User: What surface does this nanobody cover on its target, a DUF501 domain-containing protein from Bacteriovoracales?

Target: MLNFLHNRSISILNTQVTDKDIEQIEAFLKREARGILEVSARTADARPASIKVTPVVDKVPFPTIYWLVDPVVYKAISQIEGQGFTKELQAMIDADEELKEKVKAIHESYRDERVKLFKEMNLELPDNMMPMITDTGIGGLRDFYHLRCLHMFYAYHLVRPHVIGEMVDRKLKQS

Starting nanobody: QVQLVESGGGLVQPGRSLRLSCAASGYPLDWYDTAWYRQAPGKQRELVASIYFLGHTDYADSVKGRFTISRDNGKNTVYLQMNSLKPEDTAVYYCNVGDDFYWGQGTQVTVSS

Backbone model:
């Protein structure tokens, strides 16, 4: 357990994050939530769906700044991944230059947002850790033509819609 | 600074089991995606299994149903339980955090009659 009132204070200063939100998020995570900056997207019944978190805790980088915390969608995406959907999408990307460039743009947008957040919060990291903030996209990937975890792409999609998230939406509706 | 130490490799007969461990020091593994990779001689390193920081797991088709990745947050350790081992599972197994950022030194697994 890490006792970081500093990160807790940053989360509390975001007026979009309520005590009920934290309770629901922690119930999903099954652990203490730390570093929550805002609830960036909600379900139709106002439960947290995507949360924005600090990219640094205790001088340790967290490259994943948007977390999918809707248990229903999380489970549904886990099921389509288990059926091979991520590999299917990757094969489509590998075969389509236009889609490759759209996927690259998604990673770049995410990286650029994380770098902006890092600077706005006046965060610091040792130089050897900085590439995790400055050089990676979604899922900590350095290869911007690849997918890793659809949950992470979908968490971002709920905030900034993109082509991979739209493909996940269509797949989930067919289920 | 993150340090990753793999252990649990060895020589075993086909059909047997091994459990690999990746112990981390420096900070909690449940804040990172952790993966096991393997590399056989003369081949490219390949992803075997992932456990994402929120707990979801994913597996290469070649190991699905035989291998299980898990995490013990209290020990800050990720495990790879390898059942029904086959000669083609022979490789050096590496623990990875953050997709190329932190690697362990590797542990050898040899499956041989």
């Amino acid at each position: 357990m890490l006792n970081f009132l500093h990160n807790r204070s940053i989360s509390i200063l975001n007026t979009q994050v309520t005590d009920k939100d934290i309770e629901q998020i922690e119930a999903f995570l099954k652990r203490e939530a730390r570093g929550i900056l805002e609830v960036s997207a909600r379900t139709a019944d106002a439960r947290p769906a995507s949360i924005k978190v600090t990219p640094v805790v205790d001088k340790v980088p967290f490259p994943t700044i948007y977390w999918l915390v809707d248990p229903v969608v999380y489970k549904a995406i886990s099921q389509i991944e288990g059926q091979g959907f991520t590999k299917e999408l990757q094969a489509m990307i590998d075969a389509d230059e236009e889609l490759k460039e759209k996927v690259k743009a998604i990673h770049e947008s995410y990286r650029d947002e994380r770098v902006k957040l890092f600077k706005e919060m006046n965060l610091e990291l040792p130089d050897n850790m900085m590439p995790m903030i400055t050089d990676t996209g979604i899922g900590g990937l350095r290869d911007f033509y690849h997918l890793r975890c659809l949950h992470m792409f979908y968490a971002y999609h709920l905030v900034r819609p993109h082509v991979i998230g739209e493909m996940v939406d269509r797949k989930l509706k067919q289920s | 600074q993150v340090q990753l130490v793999e252990s649990g490799g060895g020589l075993v007969q086909p059909g047997r089991s091994l459990r690999l461990s990746c112990a981390a020091s420096g900070y909690p593994l449940d804040w990172y995606d952790t993966a096991w990779y393997r590399q056989a001689p003369g081949k490219q390193r390949e992803l075997v299994a992932s456990i994402y920081f929120l707990g979801h797991t994913d597996y290469a088709d070649s190991v699905k149903g035989r291998f299980t990745i898990s995490r013990d947050n209290g020990k800050n350790t990720v495990y790879l339980q390898m059942n029904s081992l086959k000669p083609e599972d022979t490789a050096v197994y590496y623990c990875n955090v953050g997709d190329d950022f932190y690697w362990g030194q590797g542990t050898q697994v040899t499956v041989s009659s």

Expert: It covers a patchwork of loops, strands and helices. CDR1 lies over the target's Val57, Val60 and Phe62, beside Arg31 and Arg34. CDR2 meets the target's Trp67, Tyr74 and the stretch from Arg148 to Met152, while CDR3 reaches its Met132, Arg142 and Arg148. Numbering is sequential along each chain, with no antibody scheme. All structures and changes in binding here are computed, not measured.

User: Taking the starting design as the parent, should G55D/Y102F bind worse?

Expert: No, it is predicted to bind about the same, so the parent stays. In CDR2, Gly55 grazes the target's Tyr74, and aspartate merely grazes its Arg31 instead. In CDR3, Phe102 settles against the target's Met132, which tyrosine only brushes, without any overall benefit.

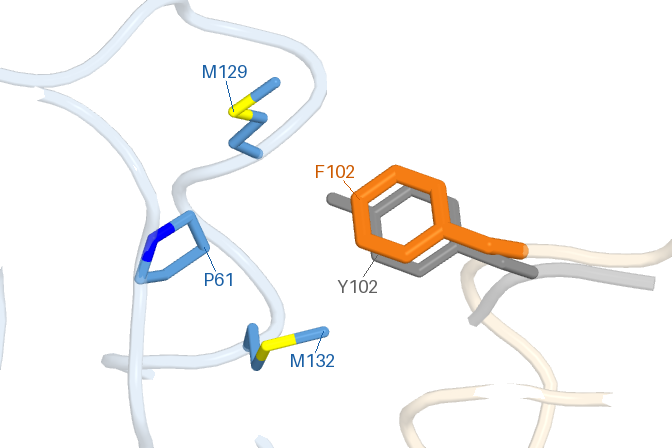
Y102F near the target's Pro61, Met129 and Met132, with the old side chain gray, the new one orange and target residues blue. Each close-up shows one of several predicted models, with close polar atoms joined by dashes; a bond that most other predictions lack is treated as absent in the text.

User: Does D30F/H56R gain affinity?

Expert: No, predicted affinity falls sharply, and the mutant has no reliable pose. In the parent, Asp30 in CDR1 forms a salt bridge with the target's Arg31, and His56 in CDR2 rests against the target's Tyr74 and His151. Phenylalanine cannot keep that charge pair, but either substitution could be responsible.

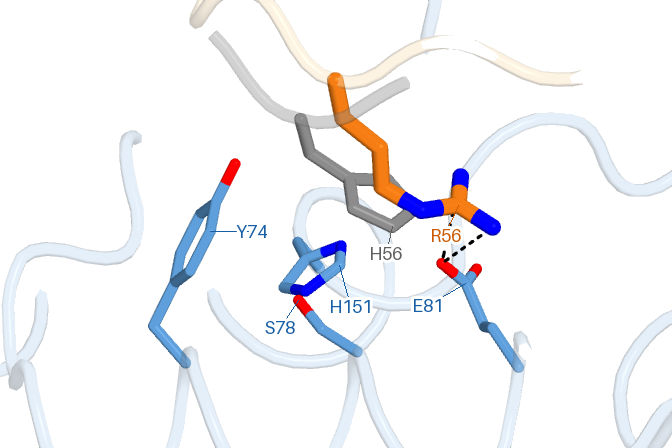
H56R with the target's Tyr74, Glu81 and His151.

User: Is Y32M/D99W bad news for binding?

Expert: No, the prediction is good news, and this mutant becomes the parent. In CDR1, Tyr32 lies along the target's Val60, Pro61 and Phe62; methionine reaches its Pro63 and Met132 instead. In CDR3, Asp99 gives up a salt bridge with the target's Arg148, while tryptophan packs against that arginine and Gly140 and hydrogen-bonds to the Gly139 backbone. A broad ring may suit this glycine-rich loop, though the pair shares the credit.

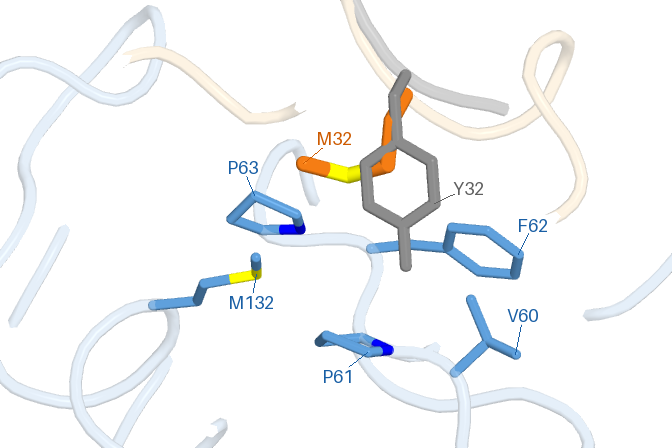
Y32M with the target's Val60, Pro61, Phe62, Pro63 and Met132.

User: Should Y52E bind worse than this new parent?

Expert: Yes, it is expected to bind worse. Tyr52 in CDR2 lies against the target's Arg148, Cys149 and Met152. Glutamate keeps the Cys149 contact and hydrogen-bonds to the target's Tyr74 and His151, but sits near its Glu81. Lost ring packing and repulsion between like charges probably outweigh the new bonds.

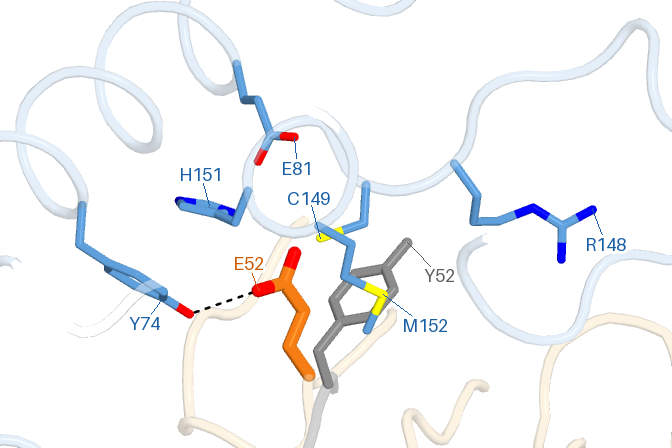
Y52E with the target's Tyr74, Glu81, Arg148, His151 and Met152.

User: Does P28A/Y102R raise affinity?

Expert: No, it lowers predicted affinity. Pro28 in CDR1 has no steady partner, and alanine only skims the target's Arg34. Tyr102 rests on the target's Met132, whereas arginine finds no lasting contact. The binder's Met32 also leaves Met132, and its Trp99 loses the backbone hydrogen bond, so the cost may extend beyond the substituted positions.

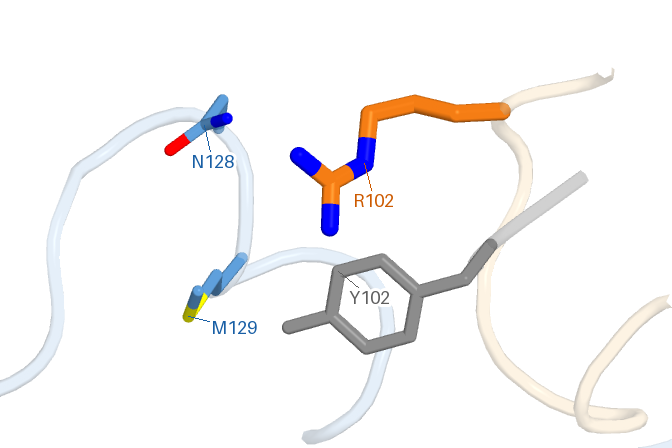
Y102R near the target's Asn128 and Met129, with the old binder laid onto the new pose.

User: Would Y27V be bad news?

Expert: No, it is good news for predicted binding, and the parent now carries it. Tyr27 in CDR1 touches the target's Val60 and hydrogen-bonds to its Pro61 backbone; valine keeps only the Val60 contact. Meanwhile, the binder's Trp31 gains the target's Val53, and the binder's Phe53 gains the target's Phe62. The smaller side chain may let these rings seat better.

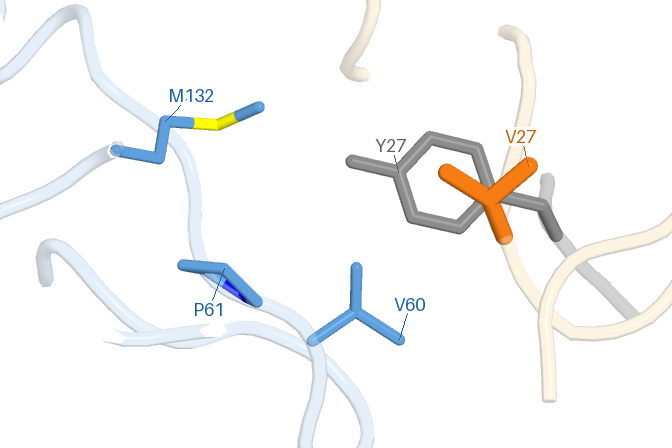
Y27V with the target's Val60, Pro61 and Met132.

User: Should G26F/Y102R bind worse than the parent?

Expert: Yes, the prediction is worse. Position 26 in CDR1 only brushes the target's Val60, whether glycine or phenylalanine. Arg102 loses tyrosine's light touch on the target's Pro61 and Met132, and the binder's Trp99 lets go of the target's Gly139 and Arg148. Both Y102R mutants disturb Trp99, which casts suspicion on the arginine without isolating it.

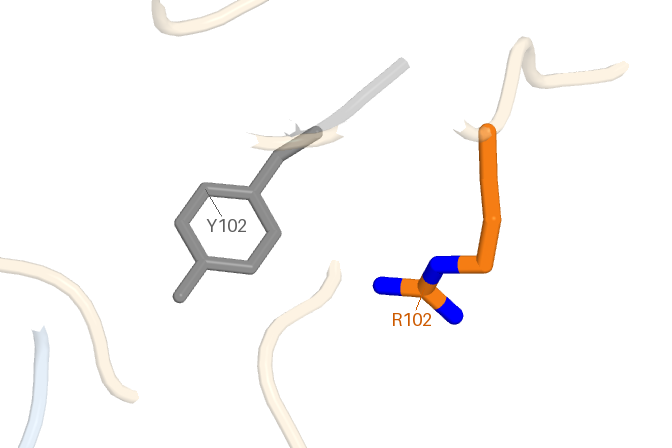
Y102R with the old binder laid onto the new pose and no target residue close enough to draw.

User: Is W99K/F101M a gain in affinity?

Expert: No, computed affinity drops. Lys99 still lies against the target's Arg148, but lacks tryptophan's hydrogen bond to Gly139 and brings a like charge. Nearby in CDR3, Phe101 covers the target's Pro131, Met132, Thr136 and Arg142; methionine touches its Pro61 and Met132. A new salt bridge from the binder's Asp33 to the target's Arg148 does not rescue the pair.

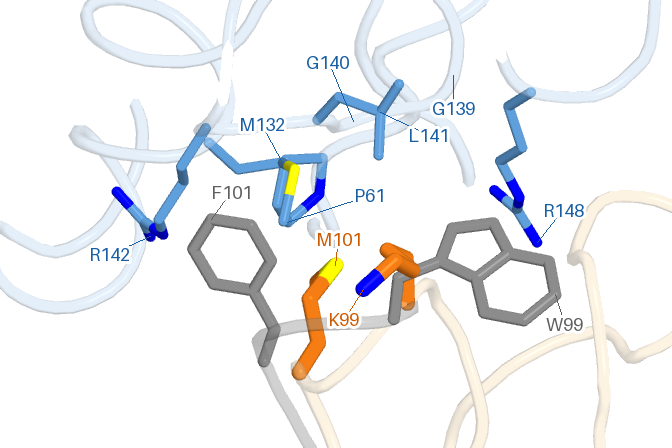
W99K/F101M with the target's Pro61, Met132, Gly139, Arg142 and Arg148.

User: Does D33Y/F101P spell trouble for binding?

Expert: Yes, serious trouble in the prediction, with no dependable pose to inspect. The parent's Asp33 in CDR1 just skims the target's Gly139 and Met152, while Phe101 covers the patch around its Met132. Tyrosine might crowd the interface, or proline might distort CDR3; the two effects cannot be separated.

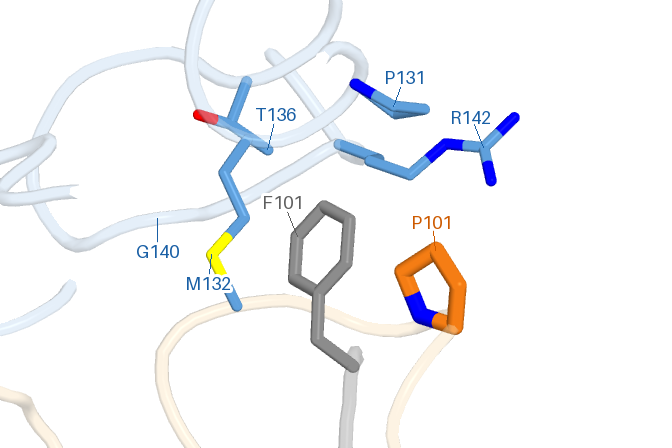
F101P with the target's Pro131, Met132, Thr136 and Arg142.

User: Should the reversion W99D bind worse than the parent?

Expert: Yes, it is predicted to bind worse. Aspartate restores the salt bridge to the target's Arg148 and touches its Gly140 and Leu141, but loses the hydrogen bond to Gly139. This isolates a benefit of Trp99, and suggests that its ring and backbone bond are worth more here than a complementary charge.

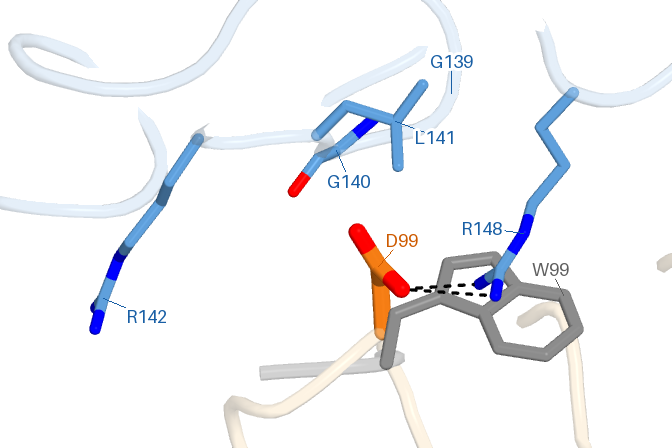
W99D with the target's Gly139, Gly140, Leu141 and Arg148.

User: Does M32F/Y52F improve affinity?

Expert: No, modelled affinity declines. Phe32 keeps methionine's contacts with the target's Phe62 and Met132 and adds Val60 and Pro61. Phe52 has the same packing partners as tyrosine. The binder's Trp31 slips off the target's Val53, but otherwise the contacts do little to explain the loss.

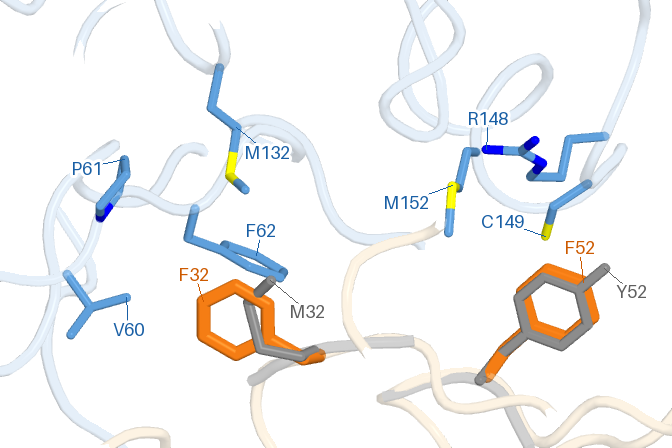
M32F/Y52F with the target's Val60, Phe62, Met132, Arg148 and Met152.

User: Is V27W/F53E bad news?

Expert: Yes, very bad news for predicted binding. Trp27 extends beyond valine's contact with the target's Val60 to its Pro61 and Met132. In CDR2, Phe53 nestles among the target's Phe62, Thr64, Trp67 and Met152; glutamate hydrogen-bonds to Trp67 and Arg31 but loses Phe62 and Met152. Charge in this largely nonpolar pocket is plausibly costly, though bulk at position 27 may contribute.

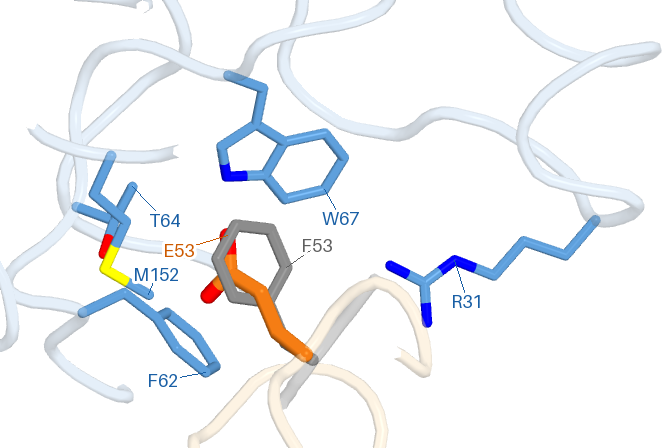
F53E with the target's Arg31, Phe62, Thr64, Trp67 and Met152.

User: Should H56N/F101L bind worse than the parent?

Expert: No, it is expected to bind better, and both substitutions carry forward. His56 hydrogen-bonds to the target's Tyr74 and His151; asparagine keeps the Tyr74 bond and still touches His151. The binder's Leu54 gains a backbone hydrogen bond with that tyrosine. Leu101 trades phenylalanine's wider patch for the target's Pro61 and Met132. Compact side chains may fit better, but neither is tested alone.

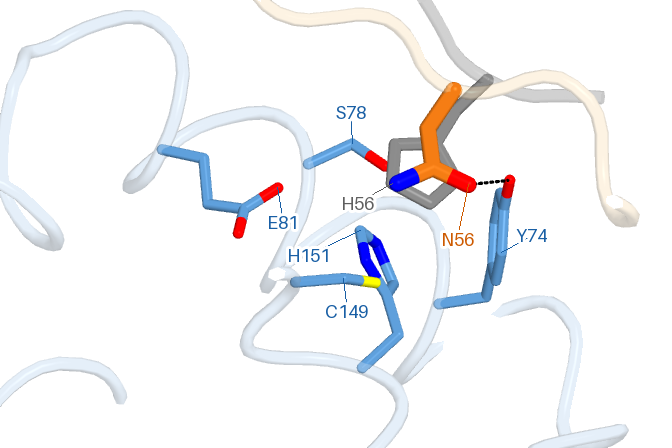
H56N with the target's Tyr74, Glu81 and His151.

User: Does D33I/D100E bring higher affinity?

Expert: No, predicted affinity is far lower. Asp100 in CDR3 rests on the target's Met132 and forms a salt bridge with its Arg142. Glutamate holds neither, despite having the same charge, so side-chain length may matter. Ile33 also has no stable contact, where aspartate skims the target's Phe62 and Met152, and could share the blame.

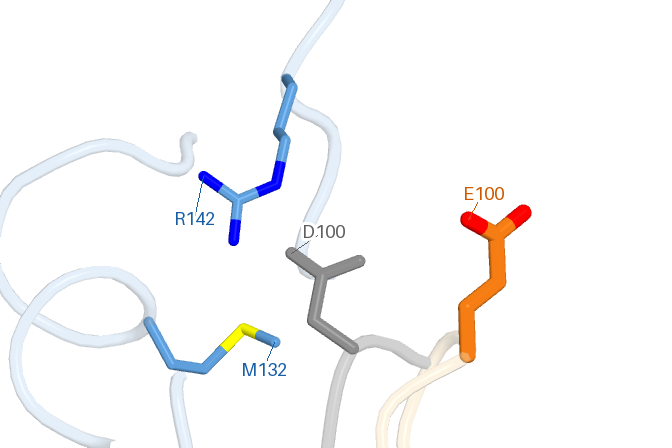
D100E with the target's Met132 and Arg142.

User: Would V27I/L54Y be bad for binding?

Expert: Yes, the prediction is unfavorable. Ile27 touches the target's Val60 just as valine does. Tyr54 in CDR2 spreads beyond leucine's partner, the target's Tyr74, to its Trp67, Leu68, Cys149 and His151. However, the backbone hydrogen bond with Tyr74 gives way to a bond with Leu68, and the binder's Asn56 loses His151. The larger ring may displace useful contacts.

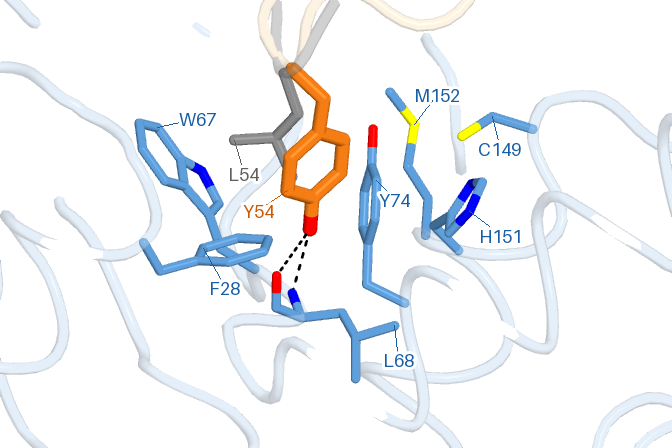
L54Y with the target's Trp67, Leu68, Tyr74, Cys149 and His151.

User: Should W31F/G55V bind worse than the parent?

Expert: Yes, far worse by prediction, and no trustworthy pose emerges. The parent's Trp31 in CDR1 spans the target's Arg34, Val53, Val57 and Trp67, while Gly55 grazes its Tyr74. A smaller ring might underfill that site, or valine might strain a turn that glycine accommodates.

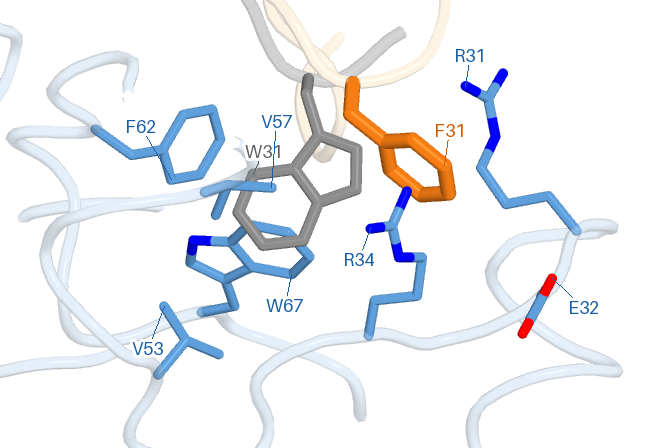
W31F with the target's Arg34, Val53, Val57 and Trp67.

User: Does W31L/Y52F increase affinity?

Expert: No, computed affinity decreases. Leu31 keeps the target's Arg34, Val57 and Trp67 but exchanges its Val53 for Phe62. Phe52 again preserves tyrosine's packing. Leucine may fill the site less fully than tryptophan, although a cost from the missing hydroxyl at position 52 remains possible.

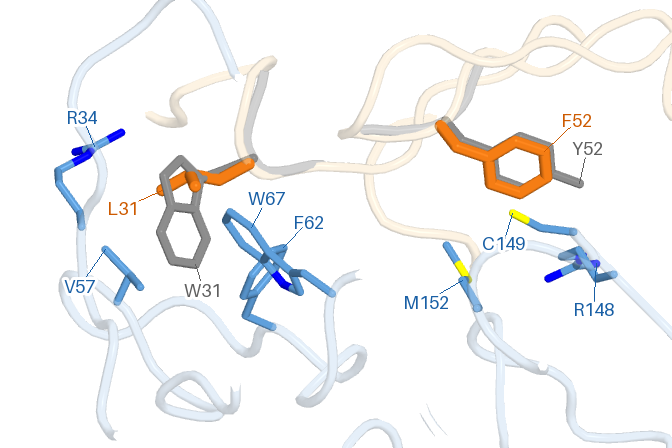
W31L/Y52F with the target's Arg34, Val57, Trp67, Arg148 and Met152.

User: Is L54R/Y102W bad news?

Expert: Yes, predicted binding is much weaker. Arg54 still touches the target's Tyr74 but loses leucine's backbone hydrogen bond. Trp102 keeps tyrosine's contact with the target's Met129 and reaches its Val60, which the binder's Val27 loses. The binder's Asp30 also loses its salt bridge to the target's Arg31, suggesting that the bulkier pair unsettles the wider interface.

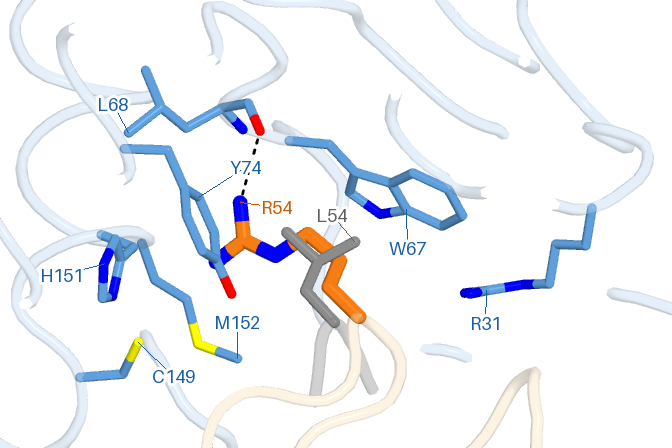
L54R with the target's Trp67, Tyr74 and His151.

User: Which design comes out best, and what does this target want from a binder?

Expert: The best carries Y27V/Y32M/H56N/D99W/F101L. It is predicted to bind far better than the start, with a confidently modelled interface.

Final nanobody: QVQLVESGGGLVQPGRSLRLSCAASGVPLDWMDTAWYRQAPGKQRELVASIYFLGNTDYADSVKGRFTISRDNGKNTVYLQMNSLKPEDTAVYYCNVGWDLYWGQGTQVTVSS

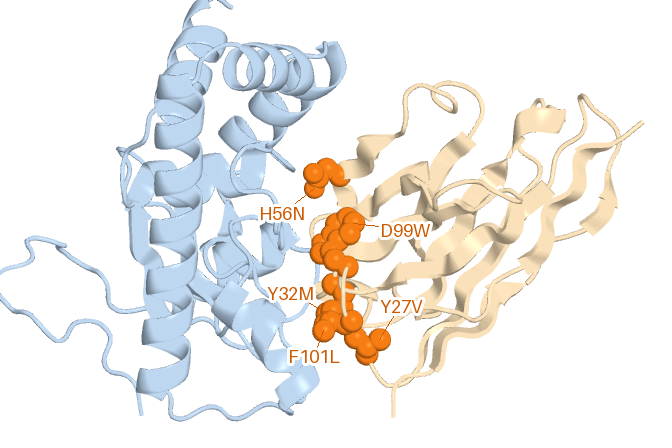
The final complex, with the target pale blue, the binder pale orange and side chains that differ from the start as orange spheres.

The predictions favor aromatic anchors on the binder: Trp31 against the target's Val53, Val57 and Trp67, Phe53 in the pocket by its Phe62 and Met152, and Tyr52 and Trp99 against its Arg148. Around these they favor moderate nonpolar side chains, with Val27 and Met32 on the target's Val60, Leu54 on its Tyr74 and Leu101 on its Pro61 and Met132. The binder's Asn56 supplies a compact hydrogen-bonding group for the target's Tyr74, while Asp30, Asp100 and the untested framework Asp61 pair with the target's Arg31, Arg142 and Lys87, respectively.

Single substitutions support valine over tyrosine at binder position 27, tyrosine over glutamate at 52 and tryptophan over aspartate at 99. The other lessons come from pairs and are less certain. The predictions argue against putting charge in place of the aromatic anchors or Tyr102, shrinking Trp31, replacing the aspartates at 30, 33 or 100, and adding bulk at 27 or 54, even when that bulk touches more of the target.